# A nanobody against mitochondrial glutaredoxin-2

Target, mitochondrial glutaredoxin-2: MASPKAVEVKNLISSDKVVIFSKTYCPYCKLAKEIFDKLKENYTAIELDLRDDGEEIQGILGEITGAKTVPRVFVKGNCLGGGSDVKTLYEKGELKTLVDA

Starting nanobody, numbered sequentially along the chain: QVQLVESGGGSVQAGGSLRLSCAASGRTFSERNMAWFRQAPGKERENVAVIFAFGGVPYYAESVKGRFTISRDNAKNTVYLQMNSLKPEDTAVYYCAATENAYVPFNLESGYAYWGQGTQVTVSS

Backbone model:
Amino acid sequence: MASPKAVEVKNLISSDKVVIFSKTYCPYCKLAKEIFDKLKENYTAIELDLRDDGEEIQGILGEITGAKTVPRVFVKGNCLGGGSDVKTLYEKGELKTLVDA
Amino acid sequence: QVQLVESGGGSVQAGGSLRLSCAASGRTFSERNMAWFRQAPGKERENVAVIFAFGGVPYYAESVKGRFTISRDNAKNTVYLQMNSLKPEDTAVYYCAATENAYVPFNLESGYAYWGQGTQVTVSS
Repeated sequence: MASPKAVEVKNLISSDKVVIFSKTYCPYCKLAKEIFDKLKENYTAIELDLRDDGEEIQGILGEITGAKTVPRVFVKGNCLGGGSDVKTLYEKGELKTLVDA
Repeated sequence: QVQLVESGGGSVQAGGSLRLSCAASGRTFSERNMAWFRQAPGKERENVAVIFAFGGVPYYAESVKGRFTISRDNAKNTVYLQMNSLKPEDTAVYYCAATENAYVPFNLESGYAYWGQGTQVTVSS
């Protein structure tokens, strides 16, 4: 059975078309946001450094995605990986297709 | 434990079509990203297509876009790859693969915990 916090994290993942688990000072998080801005796509950024439960959320992300680094980027609930993964998808012209699918 | 068994491989002339199937055993098929990979002789294994657990969203490698279609049937625990307009360059062993859960990133071979034994596809010119 998933913990109550794990359920909460999964709900956050599904809360918008694009959800970015982020920290306000993180350069790769800023890069991911800029990429979605270039696509003219809205996103919800969940700033873990501004939440009391940020470390717990980050731990859950590590367990379910295999990496606890930020950014953790989700499109329609599906994990695309981190900032470098989003950058690669964008450069290949594949990111917009995934967002629009 | 998940077991994946591919079928539908074979030989076909260029321009032809084949349909691969991958039967999965075990629990929680609907919660896994499913993918097809292929490995041609002397080459590294490469991702061909992914179908996400959520929403059945497909992803395709550039080399197969418009020619291949991935789909899943969660009631039958089966993933399909419809391959049309086949080219000699598509000749490879095709592998079905699955992630442990829906939240594992789709784009890394290392994220796929379960693999089939592979099925040979040969396209002659």

All structures and binding effects here are model predictions, not experimental findings.

## CDR2 and binder P105

For the A53L/P105N mutant, the predicted strength of binding stays about the same. Binder A53 in CDR2 only grazes target N78, and leucine finds no lasting partner. In CDR3, P105 rests against target T65, C79 and G81. Asparagine keeps the G81 contact and hydrogen-bonds to D85 and, backbone to backbone, to T65. Polar bonds may compensate for lost packing, although the paired mutations cannot be judged separately. The starting design remains the running best.

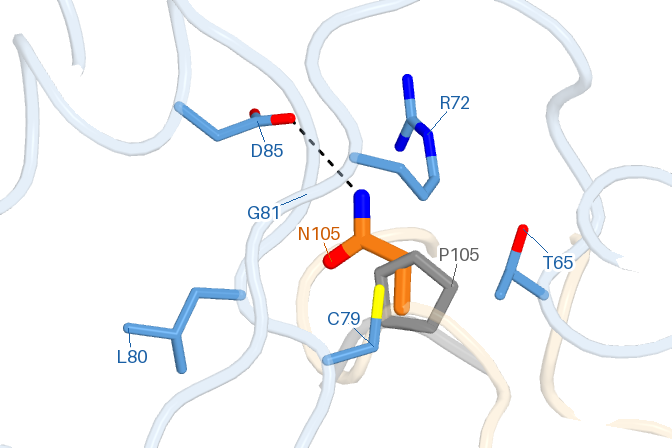
P105N near target T65, C79, G81 and D85, with the old side chain gray, the new one orange and target residues blue. Here and below, any dashes link polar atoms that lie close in one sampled model; some don't hold up in repeat predictions, and the text doesn't count them.

The predicted effect of F54P on affinity is strongly detrimental. Binder F54 lies against target G77 and N78, and its backbone hydrogen-bonds to N78. Proline removes the aromatic ring, lacks a backbone NH and restricts the loop's shape, any of which could matter. The mutant cannot be placed reliably on the target, so the cause stays uncertain.

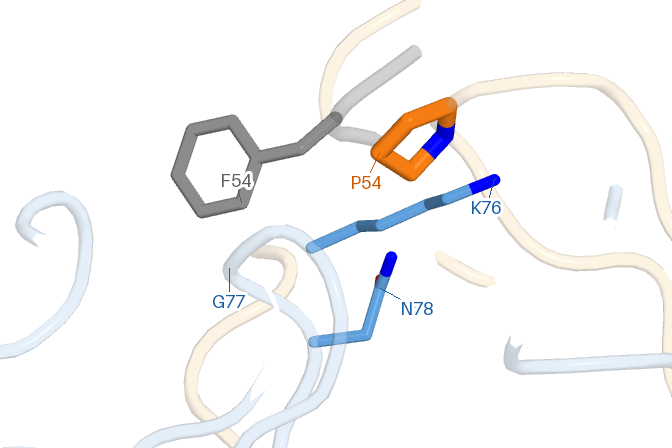
F54P beside target K76, G77 and N78.

With Y59L, the binder is expected to hold the target about as firmly. Binder Y59 in CDR2 touches target E94 and L98 and hydrogen-bonds to E94. Leucine keeps the packing without the bond, suggesting that the bond is dispensable. Elsewhere, binder P105 loses target G81, while framework E62 moves away from the like-charged target E94, which could offset the losses. Y59 stays.

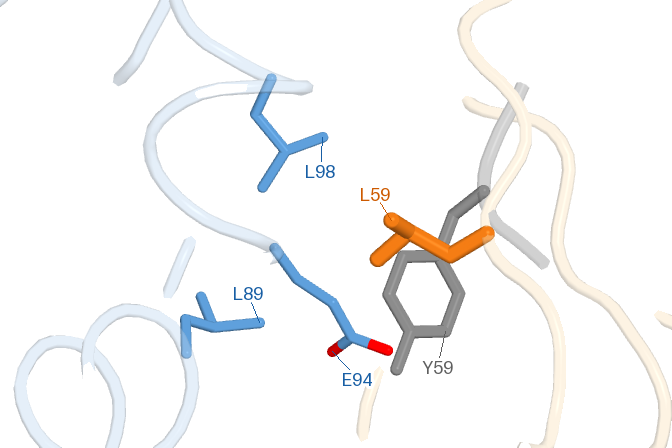
Y59L with target L89, E94 and L98.

If the binder undergoes F52R and F54H, its complex with the target is predicted to form far less readily. Both CDR2 phenylalanines normally meet target N78, and F54 also covers G77. No dependable binding arrangement emerges for the mutant. Charged and polar groups may be poor substitutes for these nonpolar rings, but neither mutation can be blamed individually.

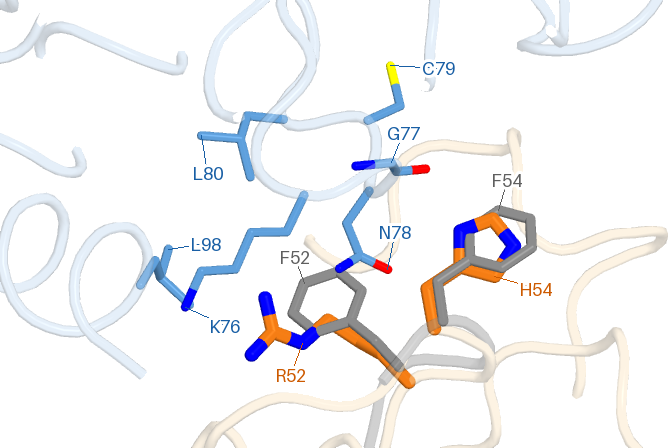
F52R and F54H with target K76 to L80 and L98.

## CDR3 beside the target's helices

N101D may render the binder less potent at binding the target than the running best, with a clear predicted loss. Asparagine and aspartate at this binder position both just brush target I64, so the contacts do not explain the result. Aspartate does add a negative charge and remove a side-chain hydrogen-bond donor, either of which might be costly.

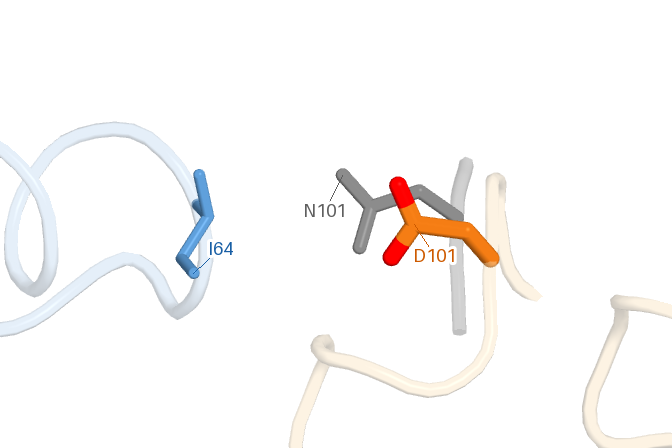
N101D next to target I64.

Against the target, the N107R mutant is predicted to perform better than the running best. Binder N107 hydrogen-bonds to target D85. Arginine gives up that bond and lies against target L89, despite coming near the positive K92. Neighboring binder F106 also gains a backbone-to-backbone hydrogen bond with target C79 and contact with L98. Arginine's long hydrocarbon stem and a better-seated F106 plausibly outweigh the repulsion. N107R is carried forward.

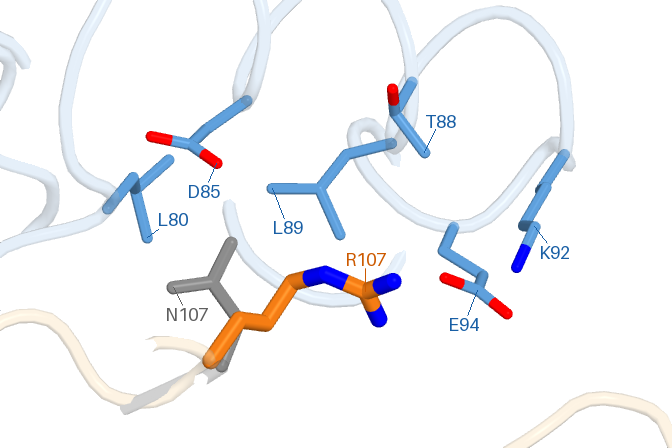
N107R among target D85, T88, L89 and K92.

## The CDR2 turn and binder Y103

For the G55N mutant, the modelled strength of binding shrinks. Binder G55 has no persistent contact with the target, and asparagine only skims target K76 and N78. Glycine allows backbone shapes that other residues find harder, so replacing it may carry a cost that such light contact does not repay in this loop.

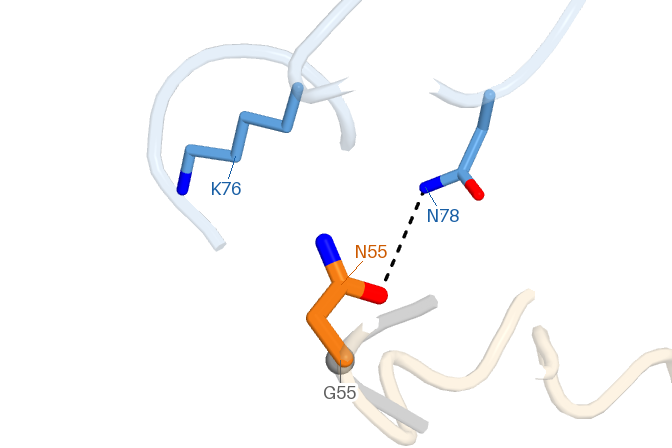
G55N near target K76 and N78.

The expected effect of V57T with Y103Q on affinity is severely detrimental. Binder V57 in CDR2 sits lightly by target N78, L98 and A101, while Y103 in CDR3 spreads over target K10, I13 and I64. The mutant's position on the target is uncertain. Losing a broad ring from a largely nonpolar patch is a plausible cause, but V57T also removes nonpolar surface and may contribute.

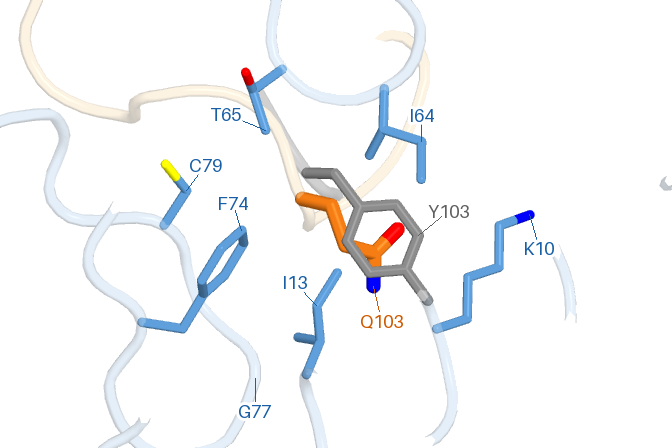
Y103Q facing target K10, I13 and I64.

With P58I and Y59W, the binder is predicted to hold the target less firmly. Binder position 58 stays at the fringe of target L98. W59 retains both packing and hydrogen bonding with target E94 but loses L98. Binder F52 gains target L80, and V57 gains K76 and L98, yet P105 lifts away from T65, C79 and G81. The pair seems to tighten parts of CDR2 at the expense of CDR3.

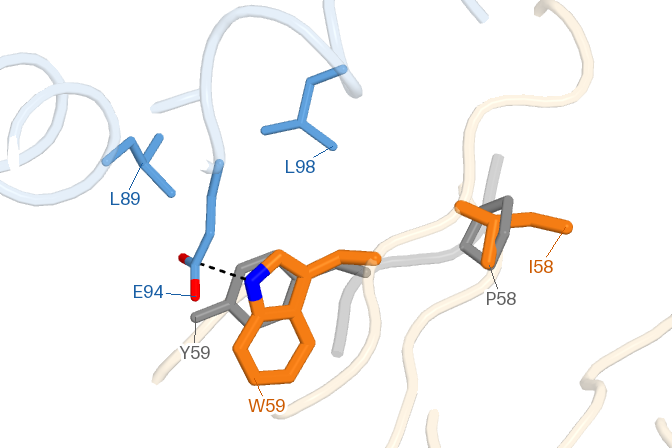
P58I and Y59W beside target L89, E94 and L98.

If the binder undergoes V57I, the complex is expected to form more readily. Where valine makes only glancing contact with target N78, L98 and A101, isoleucine settles against K76 and A101. One extra carbon probably closes a small gap while preserving valine's branched, nonpolar character. V57I joins N107R in the running best.

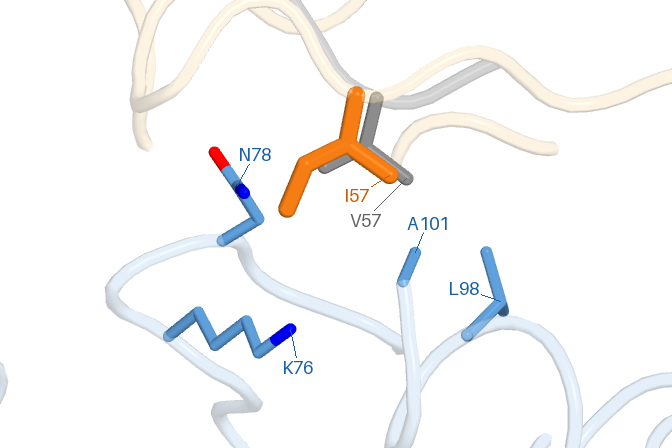
V57I with target K76, N78, L98 and A101.

## Around target K76 to D85

F106R may leave the binder far less potent than the running best, according to the prediction. Binder F106 nestles among target L80, L89 and L98, and its backbone pairs with C79. The arginine mutant yields no trustworthy structure of the complex. A cluster of leucines suits a nonpolar ring and would offer little to compensate a buried charge.

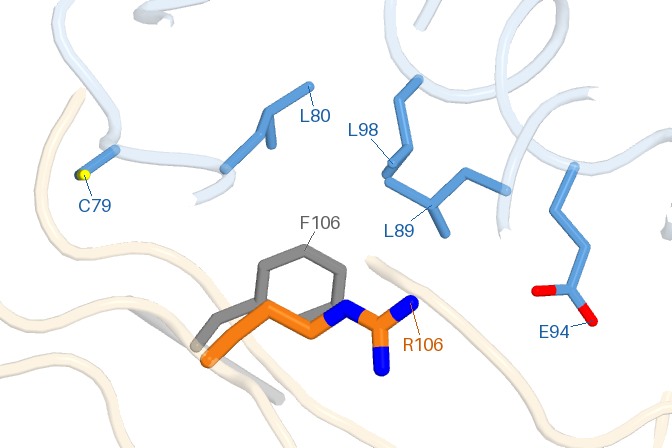
F106R among target C79, L80, L89 and L98.

Against the target, the F54I/G55N mutant is predicted to outperform the running best. Binder I54 keeps contact with target G77 but gives up F54's packing and backbone bond with N78. N55 now hydrogen-bonds to N78 and the K76 backbone, where glycine had no steady contact. In the binder's framework, the E62 backbone bonds to target E94 and K65 to target T97, although binder I57 loses K76.

G55N alone was unfavorable earlier, so context matters. The smaller residue at 54 may let asparagine reach its partners, but V57I has also arrived since then, and F54I is untested alone. Both mutations are carried forward.

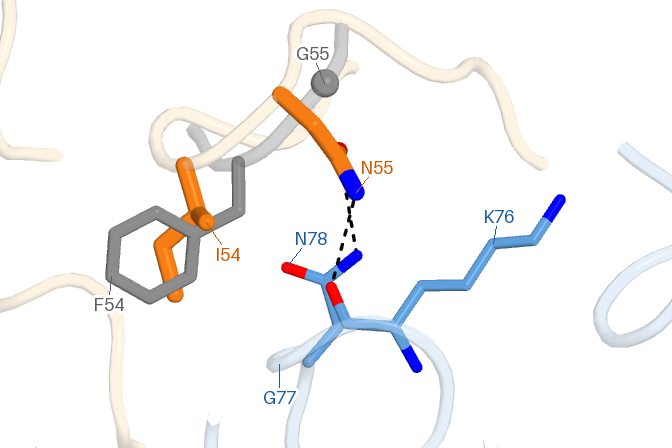
F54I and G55N against target K76, G77 and N78.

For the L108N mutant, the computed strength of binding persists at about the same level. Binder L108 in CDR3 hardly reaches target D85, whereas asparagine hydrogen-bonds to it. Such a bond may merely replace bonds that both groups already make with water. The running best keeps L108.

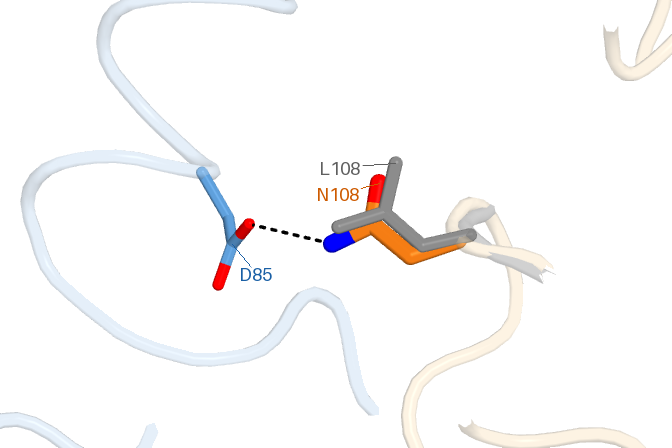
L108N next to target D85.

The modelled effect of I54Y on affinity is strongly detrimental. Tyrosine retains the binder's contact with target G77 and adds K76, which binder I57 also regains. These added contacts do not account for the loss. The similar phenylalanine was tolerated beside G55, so the problem might be tyrosine's hydroxyl or a large ring next to N55.

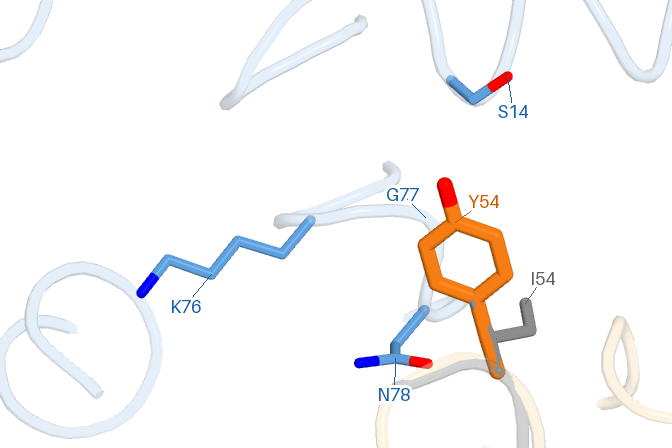
I54Y near target S14, K76, G77 and N78.

With I57E and V104W, the binder is expected to hold the target much less firmly. Binder E57 trades packing against target A101 for a salt bridge with K76. In CDR3, V104 only grazes target I64, T65 and C79, while tryptophan meets T65 and G66 and hydrogen-bonds to the I64 backbone. Meanwhile, binder N55 loses its bonds to target K76 and N78, and F106 loses L89. The new interactions seem to displace more valuable ones, though either mutation could be responsible.

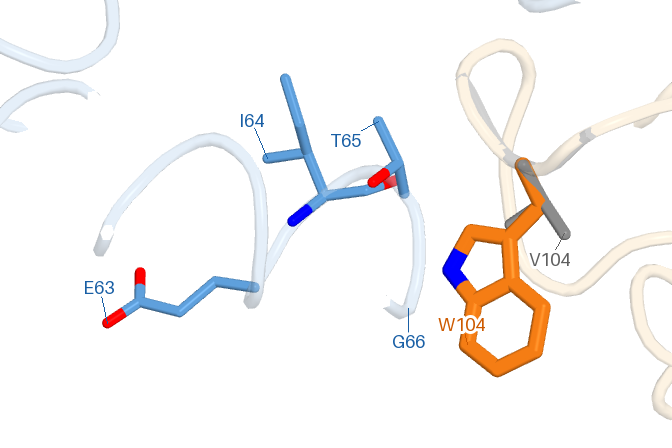
V104W beside target E63, I64, T65 and G66.

## Binder position 52, facing target N78 and L98

If the binder undergoes F52L, the complex is predicted to form far less readily. In the running best, F52 spans target N78 and L98, but leucine reaches only N78. The framework bonds from binder E62 and K65 disappear, as does the backbone bond between F106 and target C79. Nonpolar character alone appears insufficient here.

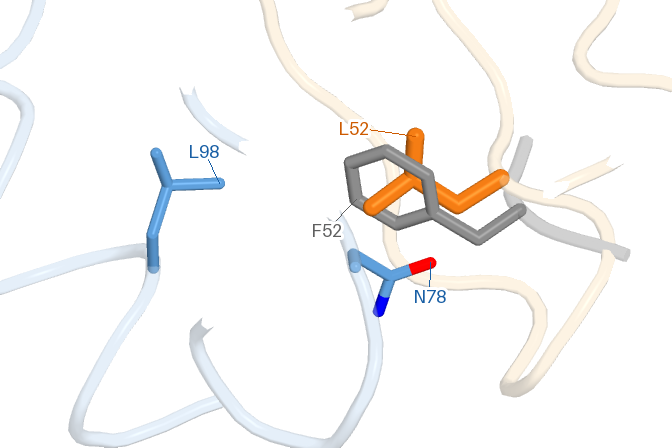
F52L with target N78 and L98.

F52M may make the binder less potent than the running best, a clear predicted loss but milder than with leucine. Methionine also keeps target N78 and misses L98. Binder I57 regains target K76, but N55 loses its bond to N78, E62 its bond to E94, and F106 its contact with L89. A flexible chain may fill some of the ring's space without supporting its neighbors as well.

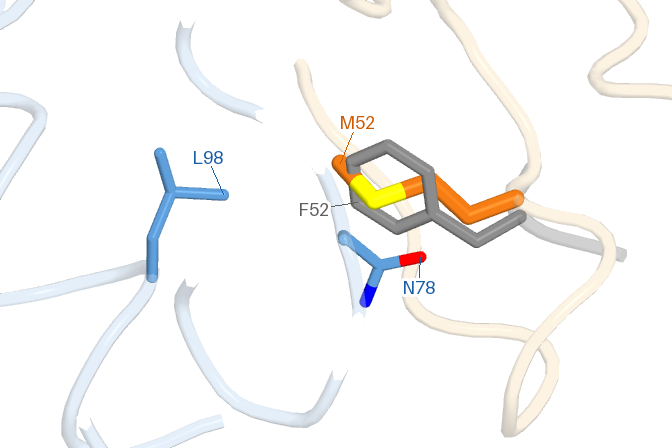
F52M beside target N78 and L98.

Against the target, the F52N mutant is expected to perform far worse than the running best. No reliable placement is found, so its contacts are unknown. Asparagine could in principle hydrogen-bond to target N78, but it is short and polar, a poor replacement for a ring that also covers L98.

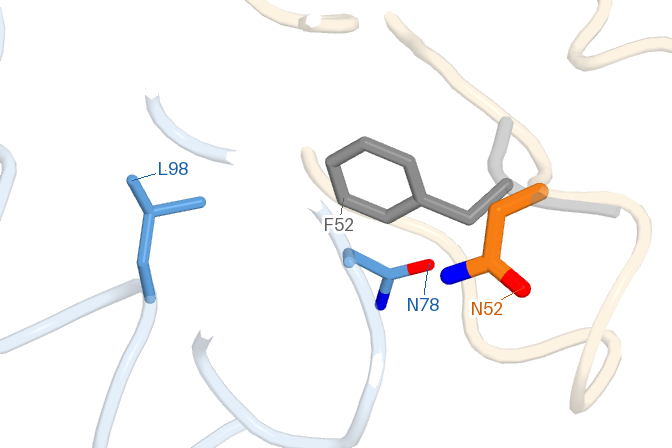
F52N facing target N78 and L98.

For the F52A mutant, the predicted strength of binding shrinks sharply. Alanine scarcely meets target N78 and loses L98. Binder F106 gains N78 but leaves L89, binder L108 closes on D85, and the framework bonds to target E94 and T97 vanish. Taken together, the substitutions suggest that the F52 ring helps position the wider interface.

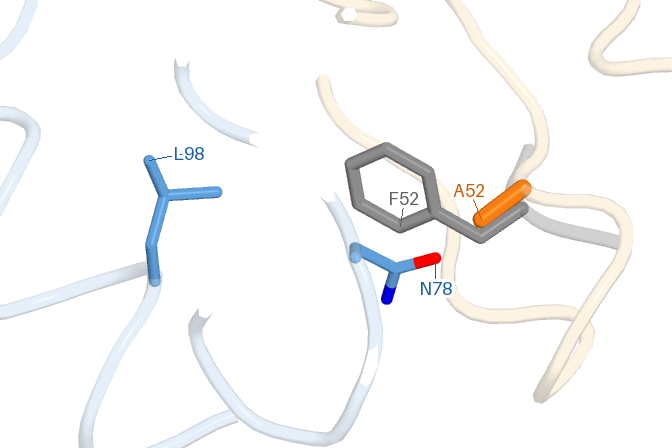
F52A near target N78 and L98.

## What the target wants

The best design carries F54I, G55N, V57I and N107R. It is predicted to bind far better than the start, and its interface is modelled with confidence.

Its sequence: QVQLVESGGGSVQAGGSLRLSCAASGRTFSERNMAWFRQAPGKERENVAVIFAINGIPYYAESVKGRFTISRDNAKNTVYLQMNSLKPEDTAVYYCAATENAYVPFRLESGYAYWGQGTQVTVSS

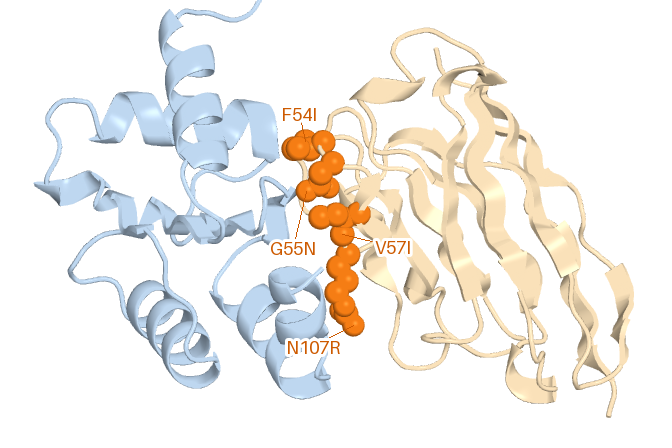
The final complex, with the target pale blue, the binder pale orange and side chains that differ from the start as orange spheres.

The predictions favor phenylalanine at binder 52, bridging target N78 and L98, and at 106, among target L80, L89 and L98. They also support keeping Y103 over target K10, I13 and I64, although it was only changed as part of a pair.

At the target's K76 to N78 turn, they favor nonpolar I54 together with hydrogen-bonding N55, with I57 reaching target A101. In CDR3, arginine's long side chain at 107 suits target L89 despite nearby K92, and asparagine is preferred to aspartate at 101. Binder 59 accepts tyrosine or leucine against target E94 and L98, and 108 accepts leucine or asparagine.

The predictions argue against smaller or polar residues at binder 52, arginine at 106, proline or tyrosine at 54, and G55N on its own. An added hydrogen bond or salt bridge is no guarantee of tighter predicted binding, especially when it comes at the expense of existing contacts in CDR2 and CDR3.